Client: The target is the NIF system FeS cluster assembly NifU C-terminal domain-containing protein from Bacteroidota: MPNQKAPSMTLEERIQRALAEVRPYLESDGGGIELVRIEPPRVYVRLLGACHVCSVNHTTMKLGVENSVRNHAPEILEVVALDYGV

The starting antibody Fv, numbered sequentially along each chain, is: VH: QVQLQESGPGLVAPSQSLSITCTVSGFSLTGYNVNWVRQPPGKGLEWLGMIWFFGTTTYNSALKSRLSISKDNSKSQVFLKMNSLHTDDTARYYCARLDYNALEYWGQGTTLTVSS VL: DIVLTQSPASLSASVGETVTITCRASGNIYDNLAWYQQKQGKSPQLLVYYADMLADGVPSRFSGSGSGTQYSLKINSLQPEDFGSYYCQHNSIFSSTFGGGTKLEIK

The two are predicted to dock like this:
């Protein structure tokens, strides 16, 4: 299990690393991603740009983002993709 | 406690196929990514591929055409298959769990010898 | 594809010396860099994750550092049990790669 040593990295920093990991793949399809807020065990993001024309569907992108987030921040159990506006 | 244990055939002829099983305990395969790594005798470590907790697989691009990773979540098993074996595939094969983007938990490895 | 160039390939040092092993990435890996120790006949053991975080149970004489494309593992005051091989590794959700390894021999 994790050691007792105080981490140098906050939860937000680890989540931003996770998003940075997936961002090039989203951008290559004309999309993007931004962090909206963190409410453990959930993280809220917004997928940007022309993601509906990406080579993968919205659900597949969410799963890839969620995999990355949980690899960096195991206290997070779900990544929620928010829609634009009301 | 987290444990991983590999099992395989030990000796296989060239051109045949390999099947290795990684049996895990102390965690659920629905929550963690599992990686396969090999090490030829006297050589360095080589990443083979990974299966995500969602079941998606990724592979070392140089070996992708010969590799297949799958799992059975209910049996706590991850499977590595490799086709068209060469003598260069002789190695110790490991499975390992990814945590904090690093491989913290490793199996003991199982040796595969590819020989006529 | 990220390539990790690890150096030196082999190193001899005396007990009590300080040694440094380096790992250079072909592109920015944003501290997603781990270090492993492997003793003869054993599985690799994690020493460092996120470039500078010591894994549980690892002696404080080990330290990781670096950022961007340049990373190092330092071992202060070498002990006889520190001999073996050392590997750096970069992980992403899509792929992983290891450095070529460093064999550390104690004089």
């Amino acid at each position: 299990m994790p050691n007792q040593k105080a981490p140098s990295m906050t939860l937000e920093e680890r989540i931003q690393r996770a998003l940075a990991e997936v961002r090039p793949y989203l951008e290559s399809d004309g999309g993007g991603i931004e962090l909206v807020r963190i409410e453990p065990p959930r993280v809220y993001v917004r997928l940007l740009g022309a993601c509906h024309v990406c080579s993968v569907n919205h659900t597949t992108m969410k799963l890839g983002v969620e995999n990355s987030v949980r690899n960096h921040a195991p206290e997070i159990l779900e990544v929620v993709a928010l829609d634009y506006g009301v | 406690q987290v444990q991983l244990q590999e099992s395989g055939p030990g000796l296989v002829a060239p051109s045949q196929s390999l099947s290795i099983t990684c049996t895990v305990s102390g965690f659920s395969l629905t929550g963690y990514n599992v990686n396969w790594v090999r090490q030829p005798p006297g050589k360095g470590l080589e990443w083979l591929g990974m299966i995500w907790f969602f079941g998606t697989t990724t592979y070392n691009s140089a070996l992708k055409s010969r590799l297949s990773i799958s799992k059975d979540n209910s049996k706590s098993q991850v499977f590595l298959k490799m086709n068209s074996l060469h003598t260069d595939d002789t190695a110790r094969y490991y499975c390992a769990r990814l945590d904090y983007n690093a491989l913290e938990y490793w199996g003991q490895g199982t040796t595969l010898t590819v020989s006529s | 594809d990220i390539v990790l160039t690890q150096s030196p390939a082999s190193l001899s040092a005396s007990v009590g010396e300080t040694v440094t092993i380096t790992c250079r990435a072909s592109g920015n890996i944003y501290d997603n860099l781990a270090w492993y120790q492997q003793k003869q006949g054993k599985s690799p053991q994690l020493l460092v994750y996120y470039a500078d975080m010591l894994a549980d149970g690892v002696p404080s004489r080990f330290s990781g550092s670096g950022s961007g494309t340049q990373y190092s593992l330092k071992i202060n005051s070498l002990q006889p049990e520190d001999f073996g091989s050392y590997y750096c590794q970069h992980n992403s959700i899509f792929s992983s790669t290891f450095g070529g390894g460093t064999k550390l021999e104690i004089k």

Consultant: Every structure and effect here is computed rather than measured, with effects judged by comparing predicted interfaces.

Client: What does light M53E do?

Consultant: Light M53 only grazes target A6 and S8. The change is expected to enhance affinity. Glutamate rests against target P7 and hydrogen-bonds to both the side chain and backbone of S8, so a good acceptor probably suits this polar spot. This variant becomes the template.

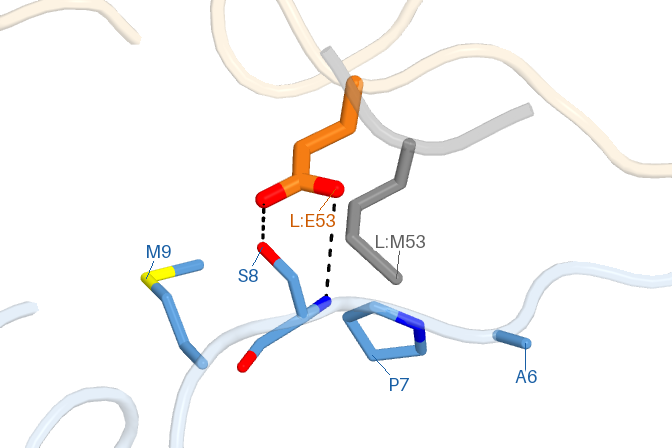
Light M53E beside target P7 and S8, with the old side chain gray, the new one orange and target residues blue. These views use one predicted model apiece and draw its polar contacts as dashes; only those that persist from model to model count as bonds in the text.

Client: How about heavy G31A with light Y49S/Y50Q?

Consultant: Heavy G31 brushes target R70, and light Y49 lies against P7. Light Y50 contacts target M9, R17 and H72, hydrogen-bonding to the histidine. This variant is expected to reduce affinity sharply. No reliable pose emerges, so losing two aromatic surfaces is only a possible explanation.

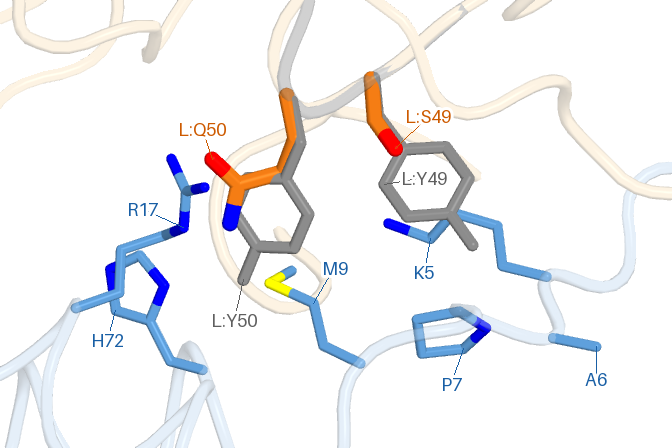
Light Y49S/Y50Q laid onto the template's pose, near target P7, M9, R17 and H72.

Client: And light F94Y?

Consultant: Light F94 leans on target Y25. Predicted affinity is essentially unchanged, so the template stays. Tyrosine keeps that contact and reaches target V22, but its hydroxyl apparently adds little.

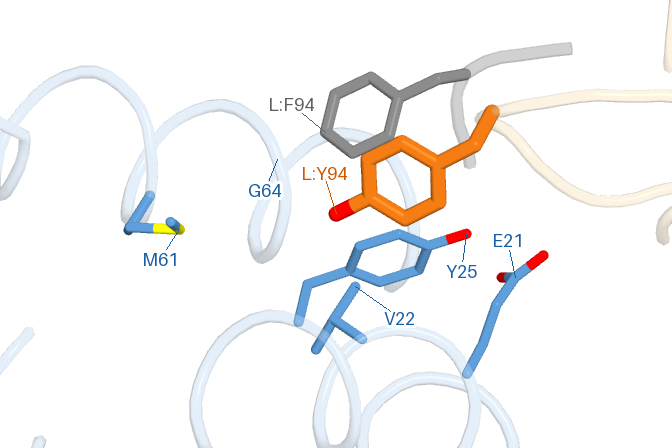
Light F94Y beside target V22 and Y25.

Client: What happens with heavy G31R/D99Q/E104M?

Consultant: Heavy G31 and D99 skim target R70 and N71 respectively, while heavy E104 contacts target Q4 and hydrogen-bonds to its backbone. Together, the changes are expected to enhance affinity, and they enter the template. The arginine bonds to the backbone of target P74, perhaps outweighing repulsion from R70. Glutamine makes only faint contacts, and methionine stays against target Q4. No single change can take the credit.

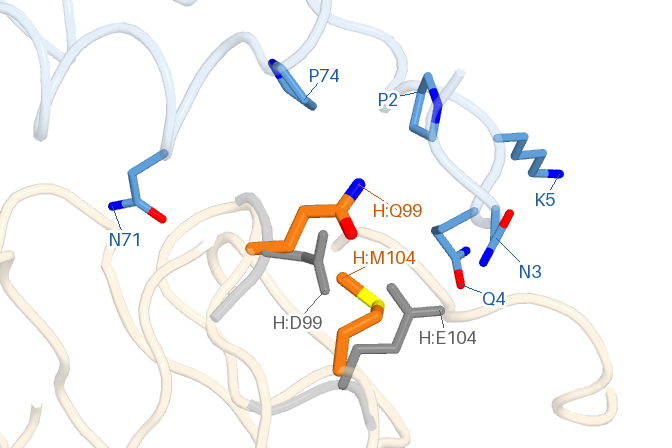
Heavy D99Q/E104M near target P2, Q4, N71 and P74.

Client: What about heavy Q99G with light A55K/I93M?

Consultant: Heavy Q99 and light A55 hardly reach the target. Light I93 contacts target G64, N67, S68 and N71, and its backbone bonds to E21. A large reduction in affinity is expected. Glycine and lysine make no lasting contact, methionine shifts toward target V22 and Y25, and heavy Y100 comes off target H72. Glycine may loosen the heavy CDR3 loop, though its effect is not isolated.

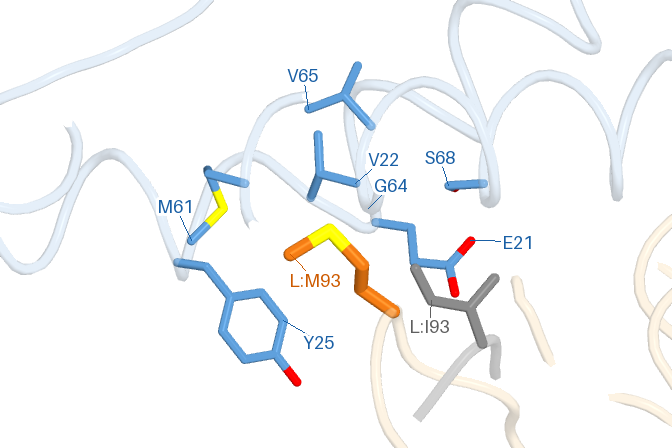
Light I93M among target E21, V22, Y25, G64 and S68.

Client: And light D56T?

Consultant: Light D56 hydrogen-bonds to target Q4 and the backbone of K5. Affinity is expected to hold steady, and the template keeps aspartate. Threonine preserves both bonds and adds one through its backbone, suggesting that charge is unnecessary here.

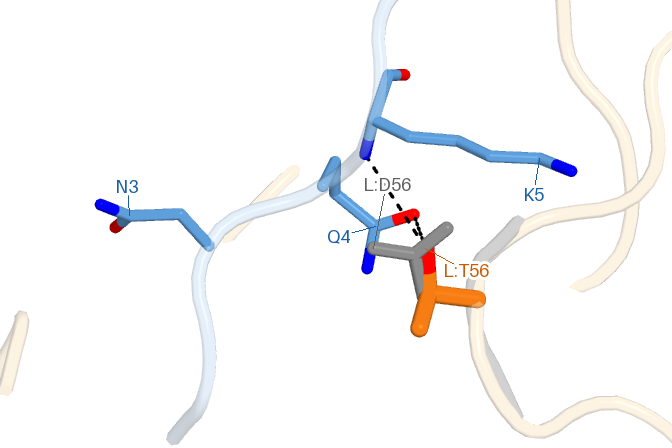
Light D56T beside target N3, Q4 and K5.

Client: What does heavy Y100L do?

Consultant: Heavy Y100 sits against target P7, H72 and P74, with two hydrogen bonds from its backbone to N71. Leucine is expected to reduce affinity. It trades that packing for target R14 and keeps just one of the bonds. The pose shifts, and heavy N101 loses its bond to target H72. The broad ring probably helps seat the whole loop.

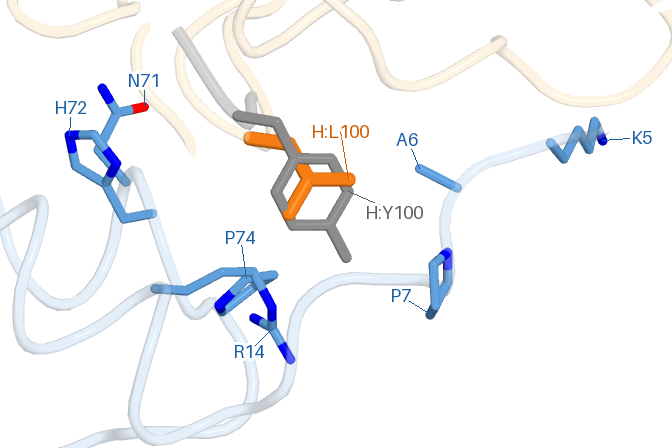
Heavy Y100L near target P7, R14, N71, H72 and P74.

Client: How about heavy N33D/F53G/F54E with light Y30E?

Consultant: Heavy N33 hydrogen-bonds to target N67, and the two phenylalanines cover target L63, E66, N67 and R70. The backbone of light Y30 bonds to target R17. This combination is expected to enhance affinity and becomes the template. Both bonds persist, heavy E54 still meets target L63, and glycine gives up most contact. Meanwhile, heavy R31 gains target L77, and light I93 settles on target V22 and Y25. The added acids may complement target R17 and R70, but no salt bridge appears, and the contacts do not fully explain the gain.

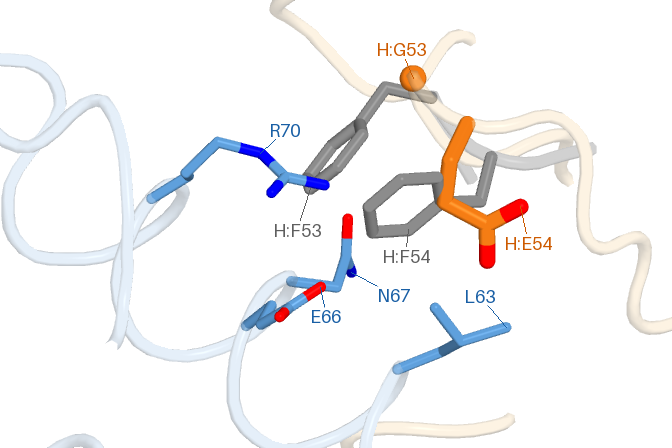
Heavy F53G/F54E beside target L63, E66, N67 and R70.

Client: What about heavy D33W/T56V with light D31G/Y49S?

Consultant: Heavy D33 bonds to target N67, while the other three only brush target L63, R17 and P7 respectively. Here the expectation is reduced affinity. Tryptophan lies against target R70 without that bond, and heavy W52 and E54 lose target G64 and L63. Its bulk may displace these neighbours from the helix.

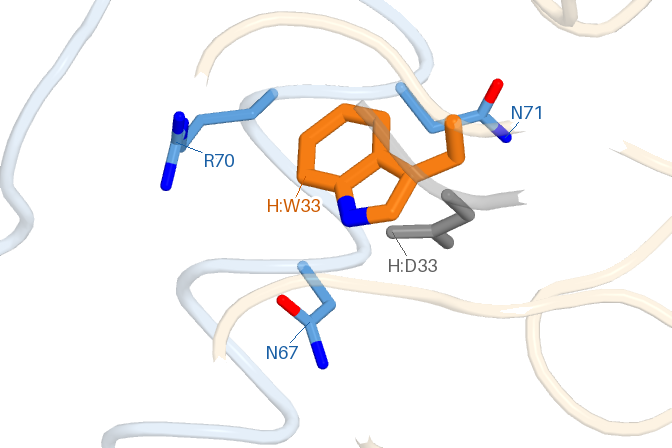
Heavy D33W near target N67, R70 and N71.

Client: And heavy Y32R/E54R with light Y50F/S92R?

Consultant: Heavy Y32 contacts target P74, and heavy E54 meets L63. Light Y50 holds target M9, R17 and H72, while light S92 grazes E21. These changes are expected to reduce affinity greatly. Salt bridges form with target E66 and E21, but both new heavy arginines approach the positive target R70. Phenylalanine lacks the hydroxyl that bonds to target H72, and heavy Y100 also leaves that histidine. Repulsion and these losses plausibly outweigh the bridges.

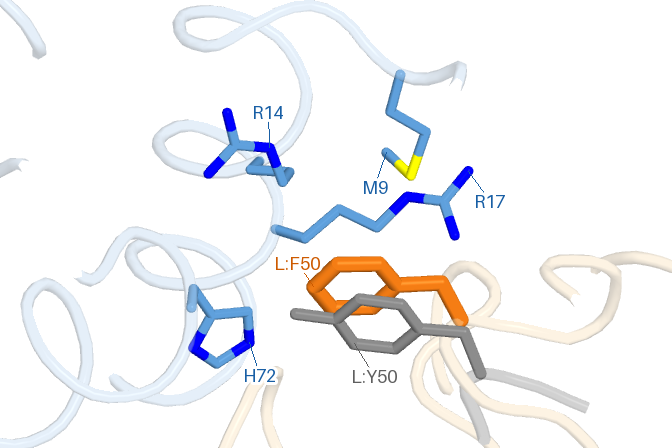
Light Y50F beside target M9, R14, R17 and H72.

Client: What happens with heavy R31V/E54D and light Y50F/I93S?

Consultant: Heavy R31 contacts target R70 and L77 and bonds to the backbones of P74 and I76. Heavy E54 and light Y50 sit as just described, and light I93 covers target E21, V22 and Y25. Much lower affinity is predicted. Valine loses the backbone bonds, aspartate leaves target L63, and the light Y50 bond to H72 disappears again. Serine finds hydrogen bonds to target N67 and S68, apparently too little compensation.

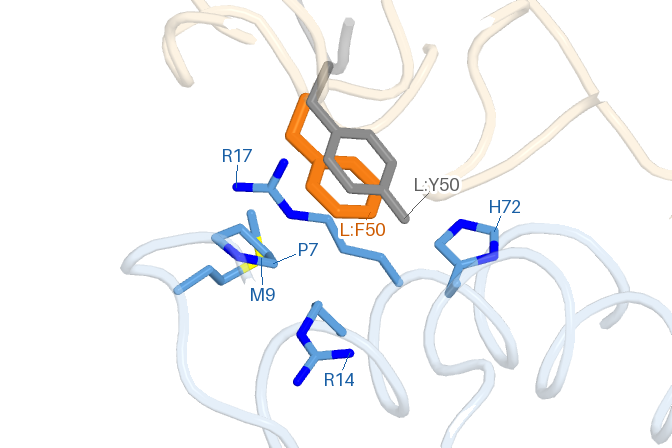
Light Y50F near target P7, M9, R14, R17 and H72.

Client: How about heavy W52R with light Y49N/I93S/F94E?

Consultant: Heavy W52 lies across target L63, G64 and N67. Light Y49 skims target P7, while light I93 and F94 share the patch around target Y25. The set is expected to reduce affinity substantially. Arginine keeps only target N67, asparagine has no stable contact, and serine and glutamate scarcely reach Y25. Stripping hydrophobic cover from two helices is the likely cost.

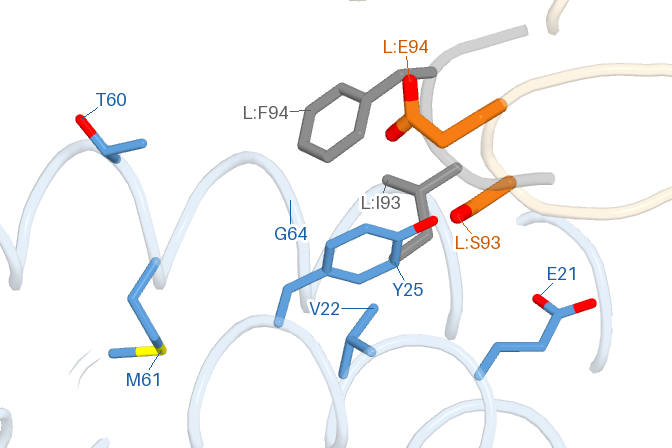
Light I93S/F94E near target E21, V22, Y25 and G64.

Client: And heavy E54P with light N32H/Y50K?

Consultant: Heavy E54 touches target L63, and light N32 brushes target R17 and H72, where light Y50 is seated. A steep reduction in affinity is expected, with no dependable pose to interpret. Lysine might be repelled by target R17, and proline might distort its loop.

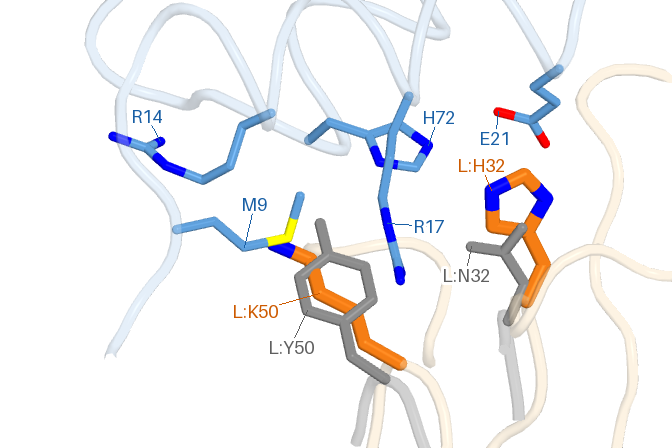
Light N32H/Y50K with target M9, R17, E21 and H72.

Client: What does light N91D do?

Consultant: Light N91 makes glancing contact with target E21 and N71. The change is expected to leave affinity about the same and is not kept. Aspartate only skims target E21, probably too loosely for its charge to matter.

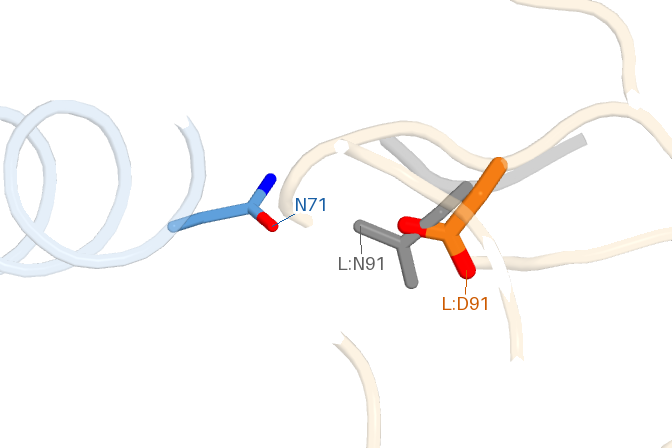
Light N91D beside target N71.

Client: What about heavy D33G/G53R with light N32K?

Consultant: Heavy D33 bonds to target N67, which heavy G53 just reaches, and light N32 grazes target R17 and H72. This variant is expected to reduce affinity. Arginine and lysine form salt bridges with target E66 and E21, but the arginine also sits near target R70. Glycine loses the bond to N67, and heavy Y100 loses one to target N71. Those costs seem to exceed the gains.

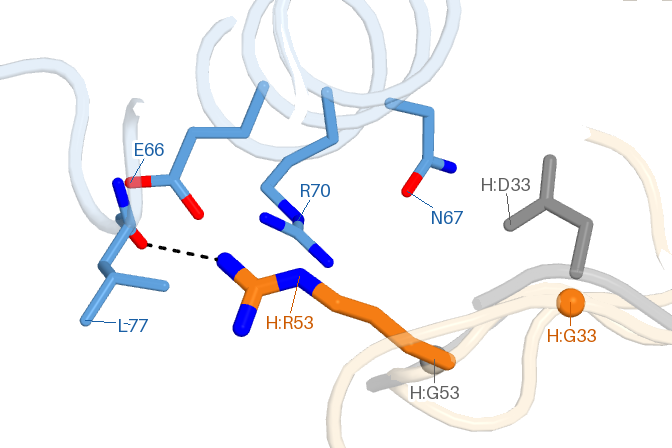
Heavy D33G/G53R near target E66, N67, R70 and L77.

Client: Which design comes out best overall?

Consultant: The template carrying heavy G31R/N33D/F53G/F54E/D99Q/E104M and light Y30E/M53E. Its modelled interface is confident, and these changes are expected to enhance affinity greatly over the start.

Its sequence is: VH: QVQLQESGPGLVAPSQSLSITCTVSGFSLTRYDVNWVRQPPGKGLEWLGMIWGEGTTTYNSALKSRLSISKDNSKSQVFLKMNSLHTDDTARYYCARLQYNALMYWGQGTTLTVSS VL: DIVLTQSPASLSASVGETVTITCRASGNIEDNLAWYQQKQGKSPQLLVYYADELADGVPSRFSGSGSGTQYSLKINSLQPEDFGSYYCQHNSIFSSTFGGGTKLEIK

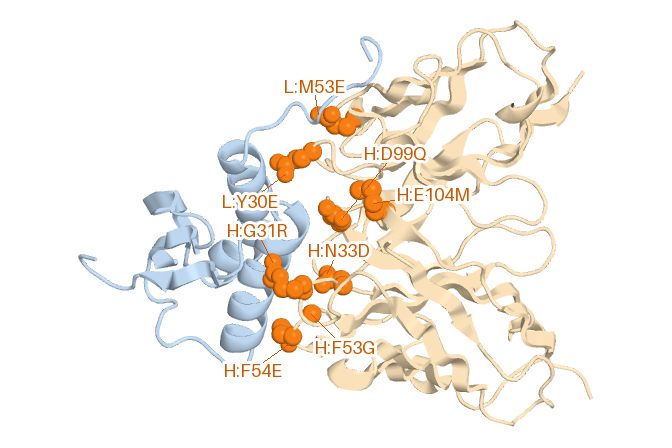
The final complex, with the target pale blue, the binder pale orange and side chains that differ from the start as orange spheres.

Client: So what does this target want from a binder?

Consultant: The predictions favor tyrosines at heavy 100 and light 50 around target H72, with heavy N101 hydrogen-bonding alongside. They favor hydrophobic cover from heavy W52 over target L63 and G64, and from light I93 and an aromatic light 94 over target Y25. Useful polar partners appear to be light E53 for target S8, aspartate or asparagine at heavy 33 for target N67, and heavy R31 for the target backbone around P74. Of these preferences, only those at light 53, light 94 and heavy 100 rest on single changes.

Light 56 and 91 tolerate the polar swaps tried. The predictions discourage shrinking the central aromatics, making the hydrophobic contacts polar, and adding positive charge near target R70 beyond heavy R31, even when a salt bridge comes with it.